Variants of a minibinder against a DUF1330 domain-containing protein

The target was a DUF1330 domain-containing protein from the Terrabacteria group.

Target sequence: MALAIVTWDLPPQEKMEAYNEQARTEWIPAVVRQPGVKEFRGLRNAFHASPHVMSITEYDSLASALKFIETEDFARVMEGLRAAGCTNITVQLWDVSPVIPEPIRPGG

Starting binder sequence: MSYSEYARRLVLSVYASLKKNGYVVIFLQITDNDDGTRDYTFYAYKDGKPVRVRIRIRRRRRR

All structures and binding effects described here were predicted by computation, not measured.

The first variant made from the starting template was L28A+I30T. On the binder's first strand, Leu28 had packed against target Leu93 and Ile30 against target Ile69, Val91 and Leu93, with backbone hydrogen bonds to Leu93 and Val91, respectively. The binder bearing these edits was predicted to perform far worse than the template. It could not be placed reliably on the target, probably because the smaller side chains withdrew hydrophobic support from the paired strands.

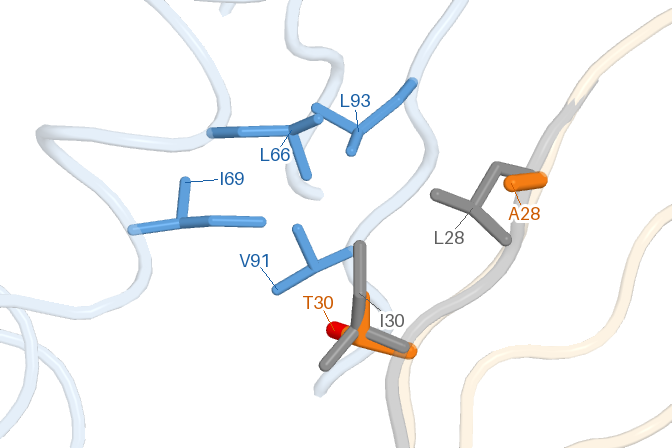
L28A+I30T beside target Leu66, Ile69, Val91 and Leu93, with old side chains in gray, new ones in orange and target residues in blue. Each close-up shows one of several predicted models, with close polar atoms joined by dashes; some don't hold up in repeat predictions, and the text doesn't count them.

In S4I+F27M, binder Ser4 on the helix had touched target Glu70, and binder Phe27 on the first strand had rested against target Gln92 and Trp94. The predicted effect on affinity was strongly detrimental, and no dependable bound structure emerged. Loss of the flat aromatic ring and added bulk near Glu70 were both possible causes.

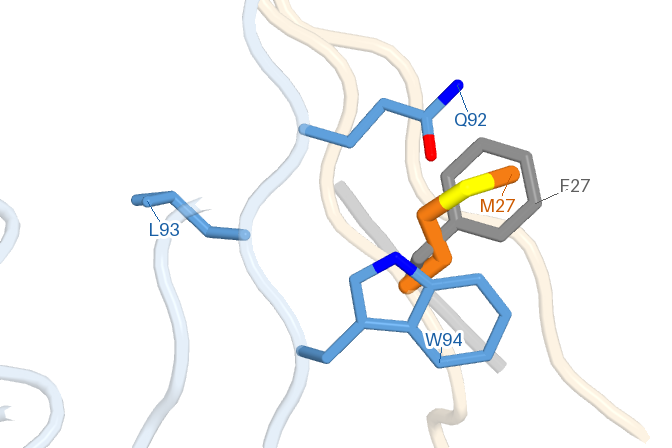
F27M with target Gln92, Leu93 and Trp94.

F27Y+L28E changed neighboring strand residues, which had contacted target Gln92 and Trp94 (Phe27) and Leu93 (Leu28). Applied to this binder, the pair was predicted to be very harmful to binding and left the complex uncertain. A carboxylate against leucine was a likely liability, although the tyrosine hydroxyl may also have contributed.

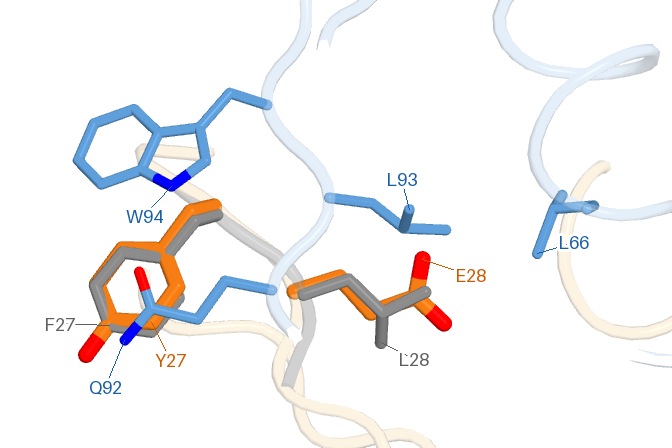
F27Y+L28E with target Leu66, Gln92, Leu93 and Trp94.

L28F alone replaced the binder leucine that lay against target Leu93. It hurt predicted binding severely, and no reliable binding mode was found. Since phenylalanine is also hydrophobic, the site appeared to depend on leucine's size and shape.

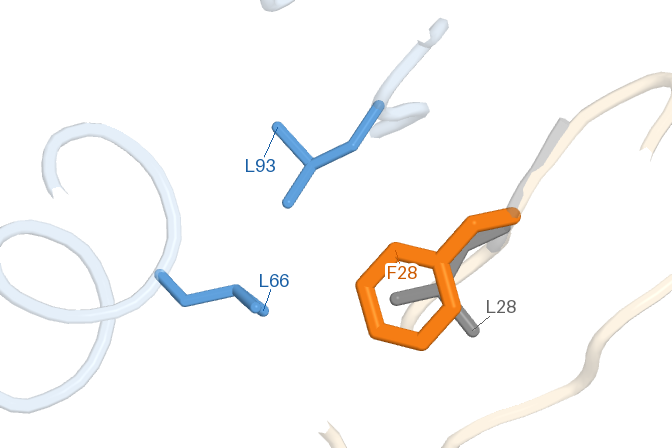
L28F with target Leu66 and Leu93.

S4M+F27M put methionine in place of both Ser4, which touched target Glu70, and Phe27, which touched target Gln92 and Trp94. This binder fell far below the template in the predictions and again lacked a well-defined placement. The shared F27M was a natural suspect, but both variants containing it also enlarged residue 4.

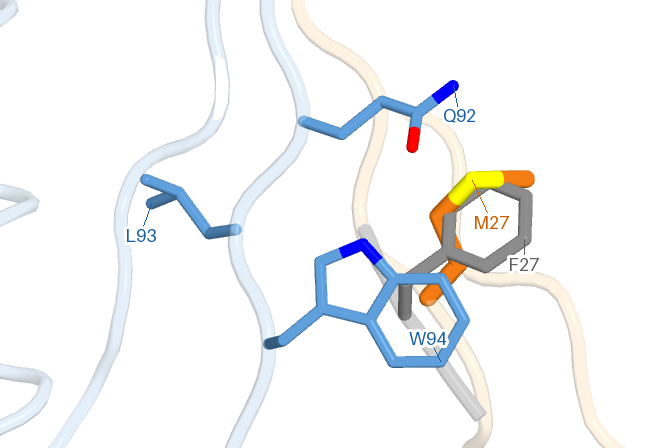
F27M with target Gln92, Leu93 and Trp94.

S4G+V11I altered the binder helix, where Ser4 had met target Glu70 and Val11 had met target Leu66. The expected effect on affinity was beneficial, and the variant became the template. Gly4 only grazed Glu70, while Ile11 kept the Leu66 contact. The extra carbon may have improved hydrophobic packing, or removing serine may have eased crowding; the edits were not tested separately.

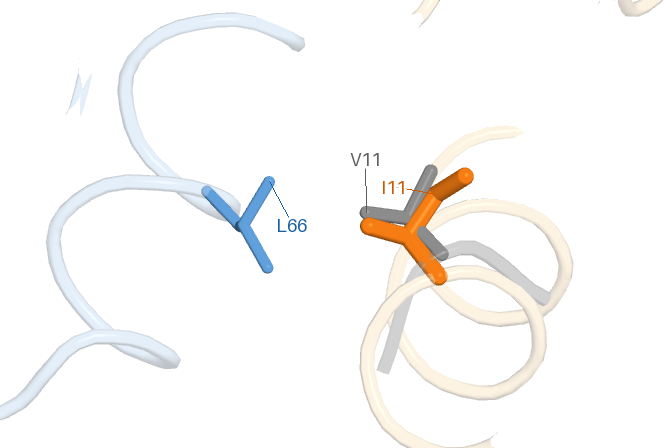
V11I with target Leu66.

I11V+Y40T changed Ile11, which packed against target Leu66, and Tyr40, which hydrogen-bonded to target Glu70 from the binder's second strand. Together they were predicted to be highly detrimental, with no trustworthy model of the complex. Valine had been workable in the starting binder, so suspicion fell more on the short threonine, which probably could not fill the space left by tyrosine.

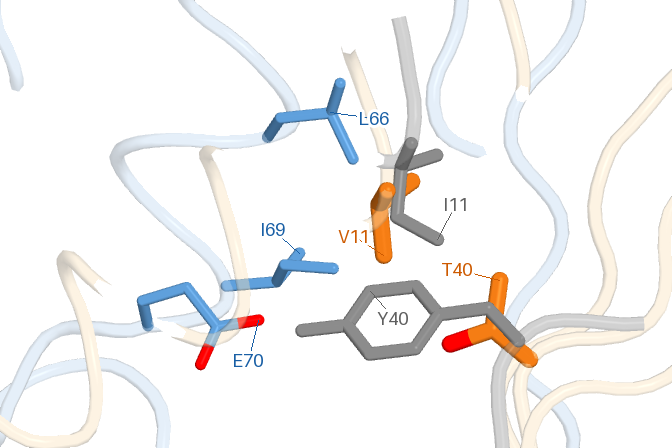
I11V+Y40T with target Leu66, Ile69 and Glu70.

K20R+N21R concerned two binder helix residues without persistent target contacts. The edits made little difference to predicted binding and were not kept. Neither arginine engaged the target consistently, which probably explained the indifference.

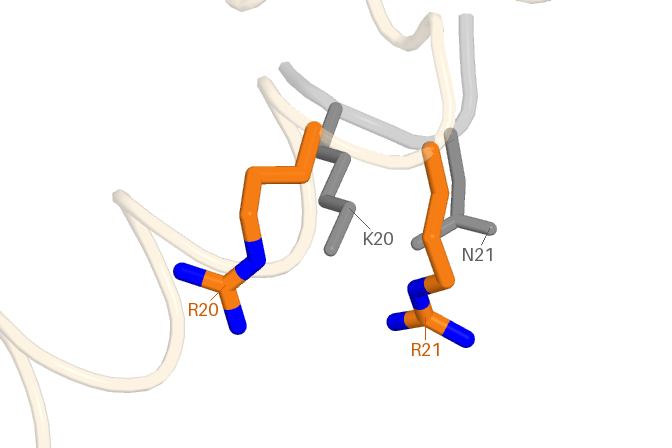
K20R+N21R, with no target residue near enough to be drawn.

In R8E+F27L, binder Arg8 had lain against target Ala63, Leu66 and Lys67, and Phe27 against target Gln92 and Trp94. The binder bearing this pair was predicted to underperform the template by a wide margin. Glu8 retained only Lys67, while Leu27 kept both partners. Elsewhere, binder Gln29 lost contact with target Thr90, and binder Tyr40 gained packing against target Glu70. Because glutamate should suit a neighboring lysine, loss of the Phe27 ring seemed the likelier cause, though this remained unproven.

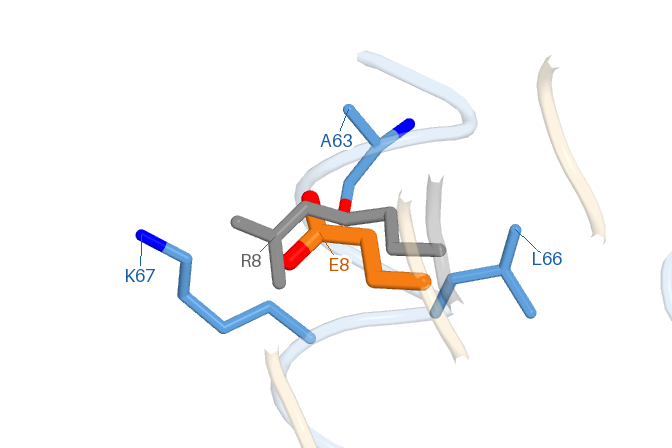
R8E with target Ala63, Leu66 and Lys67.

R60P altered a loop residue near the binder's C-terminus that had no lasting contact with the target. No appreciable effect on affinity was expected, and the template stood. Pro60 also stayed clear of the target, and the loop apparently tolerated its restricted backbone.

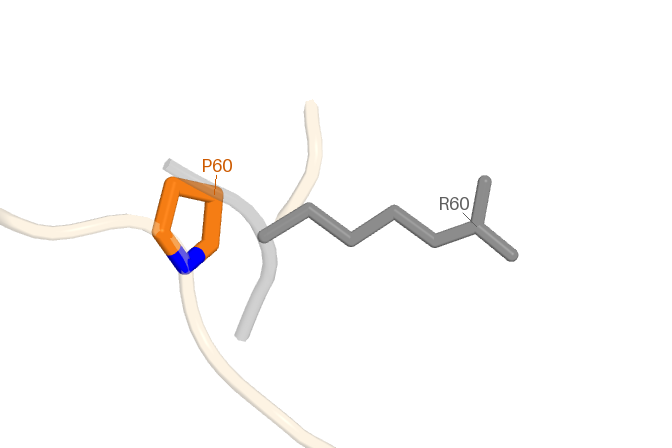
R60P, with no target residue near enough to be drawn.

F27Q changed only the binder ring that lay against target Gln92 and Trp94. Applied to the template, it was predicted to be strongly detrimental to binding, and the binder's position became uncertain. A flexible polar amide was presumably a poor substitute for a flat nonpolar face beside tryptophan.

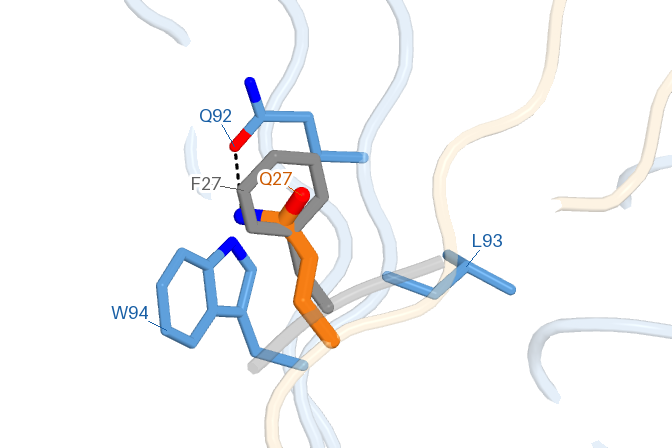
F27Q with target Gln92, Leu93 and Trp94.

F27W put a larger ring at the same site, against target Gln92 and Trp94. It greatly weakened predicted binding. Trp27 still touched both residues, but nearby binder Gln29 lost its packing against target Thr90 and Gln92. The bulkier ring may have disturbed the fit along the strand, suggesting that aromatic character alone was insufficient.

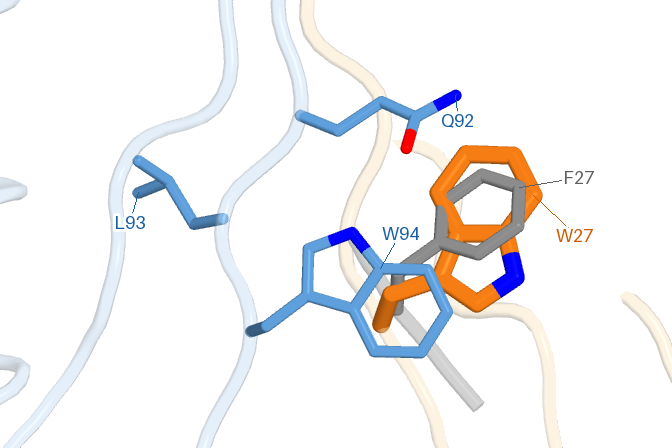
F27W with target Gln92, Leu93 and Trp94.

R8K+L12M edited the binder helix, where Arg8 had contacted target Ala63, Leu66 and Lys67, and Leu12 had contacted target Leu62, Ala63 and Leu66. This binder was predicted to perform much like the template and was not adopted. Lys8 touched only Lys67, Met12 preserved all of leucine's partners, and binder Tyr40 gained packing against target Glu70. Methionine seemed an adequate hydrophobic substitute, and arginine's broader contacts appeared dispensable.

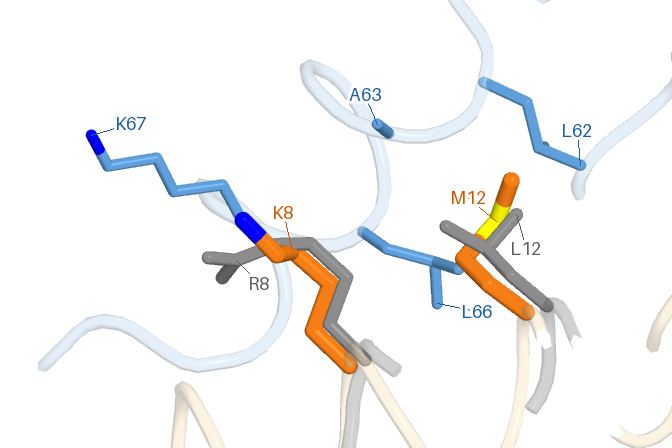
R8K+L12M with target Leu62, Ala63, Leu66 and Lys67.

In L12H+R38L, Leu12 had covered target Leu62, Ala63 and Leu66. Arg38, on the binder's second strand, had formed a salt bridge with target Glu70 and a hydrogen bond to the backbone of target Ile69. The computed effect on affinity was severely detrimental, and no credible bound arrangement was obtained. Either edit could have been responsible, since histidine brought polarity to a hydrophobic patch and leucine could make neither of arginine's polar interactions.

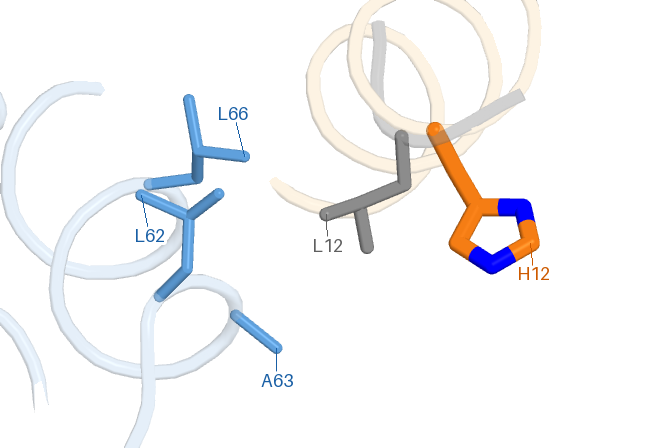
L12H, overlaid on the template's bound position, with target Leu62, Ala63 and Leu66.

A7V enlarged a binder helix residue that had only brushed target Glu70. The edit was predicted to be beneficial for binding and was carried into the template. Val7 still made only marginal contact with Glu70, so the contacts did not explain the gain.

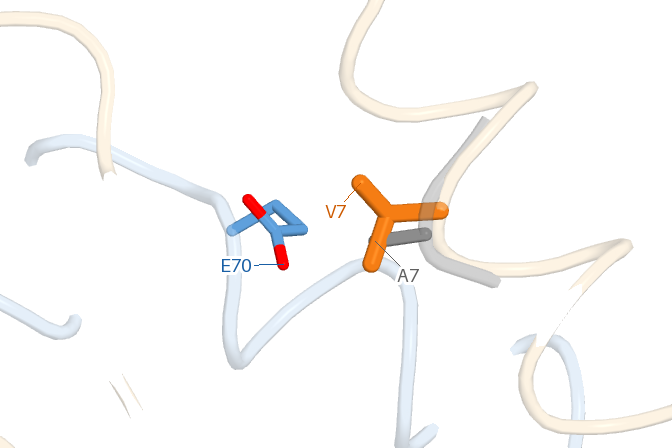
A7V with target Glu70.

R8A+R62F replaced two binder arginines. Arg8 had packed against target Leu66 and Lys67, while Arg62, in the C-terminal loop, had touched target Glu72 and hydrogen-bonded to the backbone of target Glu70. The pair helped predicted binding and was incorporated into the template. Ala8 kept the Leu66 contact, and Phe62 lay against target Thr71, Glu72 and Ala75. The ring may have covered more surface, and alanine may have relieved repulsion from Lys67, but neither contribution was isolated.

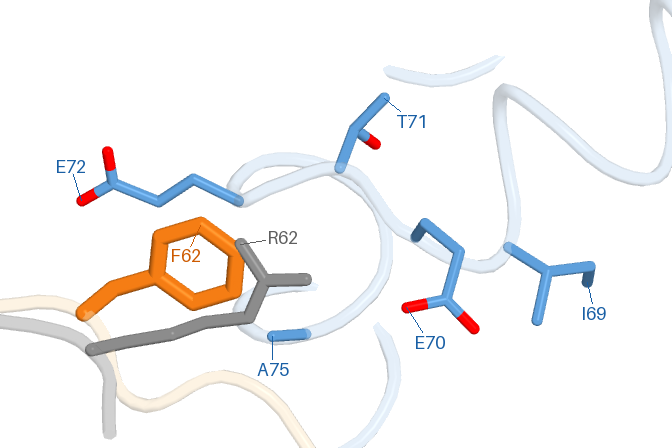
R62F with target Ile69, Glu70, Thr71, Glu72 and Ala75.

Y40F removed the hydroxyl from binder Tyr40, which had packed against target Leu66 and hydrogen-bonded to target Glu70. The resulting binder was predicted to perform about as well as the template, which was retained. Phe40 lost the hydrogen bond but stayed against Leu66, suggesting that the ring mattered more than the hydroxyl.

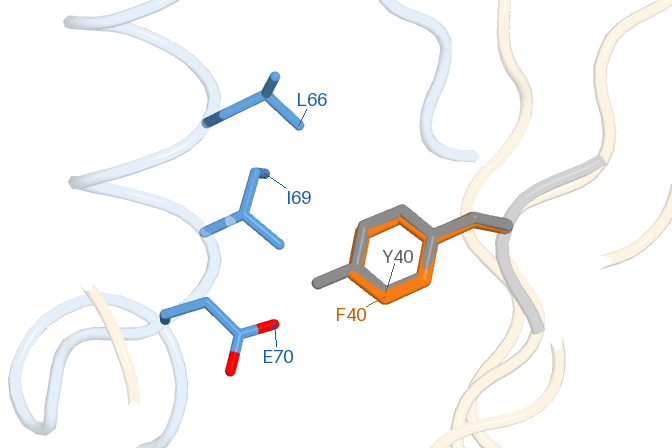
Y40F with target Leu66, Ile69 and Glu70.

The best design overall combined S4G+A7V+R8A+V11I+R62F. It was predicted to bind far better than the starting binder, and its interface was modeled with confidence.

Final binder sequence: MSYGEYVARLILSVYASLKKNGYVVIFLQITDNDDGTRDYTFYAYKDGKPVRVRIRIRRRRFR

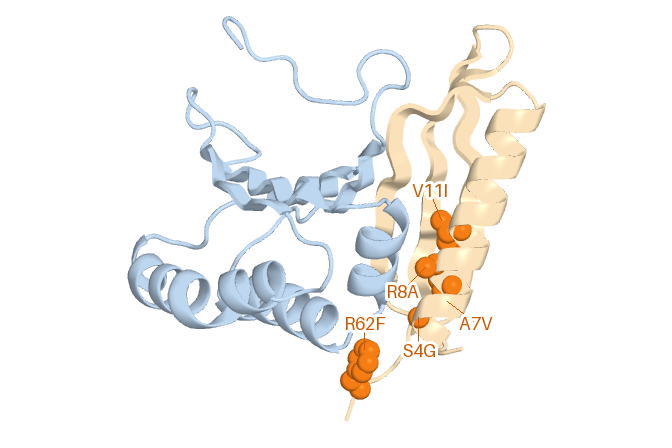
The whole final complex, with the target in pale blue, the binder in pale orange and side chains that differ from the start as orange spheres.

The predictions favored a binder strand paired with target Val91 and Leu93, carrying closely fitted hydrophobic side chains: Phe27 against target Gln92 and Trp94, Leu28 against target Leu93, and Ile30 against target Ile69, Val91 and Leu93. Every variant that altered these positions fared far worse, although Ile30 was never changed alone. On the binder helix, they favored aliphatic side chains over target Leu62, Ala63 and Leu66, with Ile11 and either leucine or methionine at 12, alongside the compact Gly4, Val7 and Ala8.

Around target Glu70, the favored designs kept binder Arg38 for its salt bridge and an aromatic ring at binder position 40, with or without a hydroxyl. Binder Phe62 extended the interface toward target Thr71, Glu72 and Ala75. Binder Tyr15, Ile26 and Gln29 also contacted the target but went untested, while the edits at binder positions 20, 21 and 60 offered nothing. The predictions argued most clearly against a polar or oversized side chain at 27 and a phenylalanine at 28. On the weaker evidence of paired edits, they also disfavored shrinking residues 28, 30 or 40, placing polar groups at 12 or 28, and removing Arg38.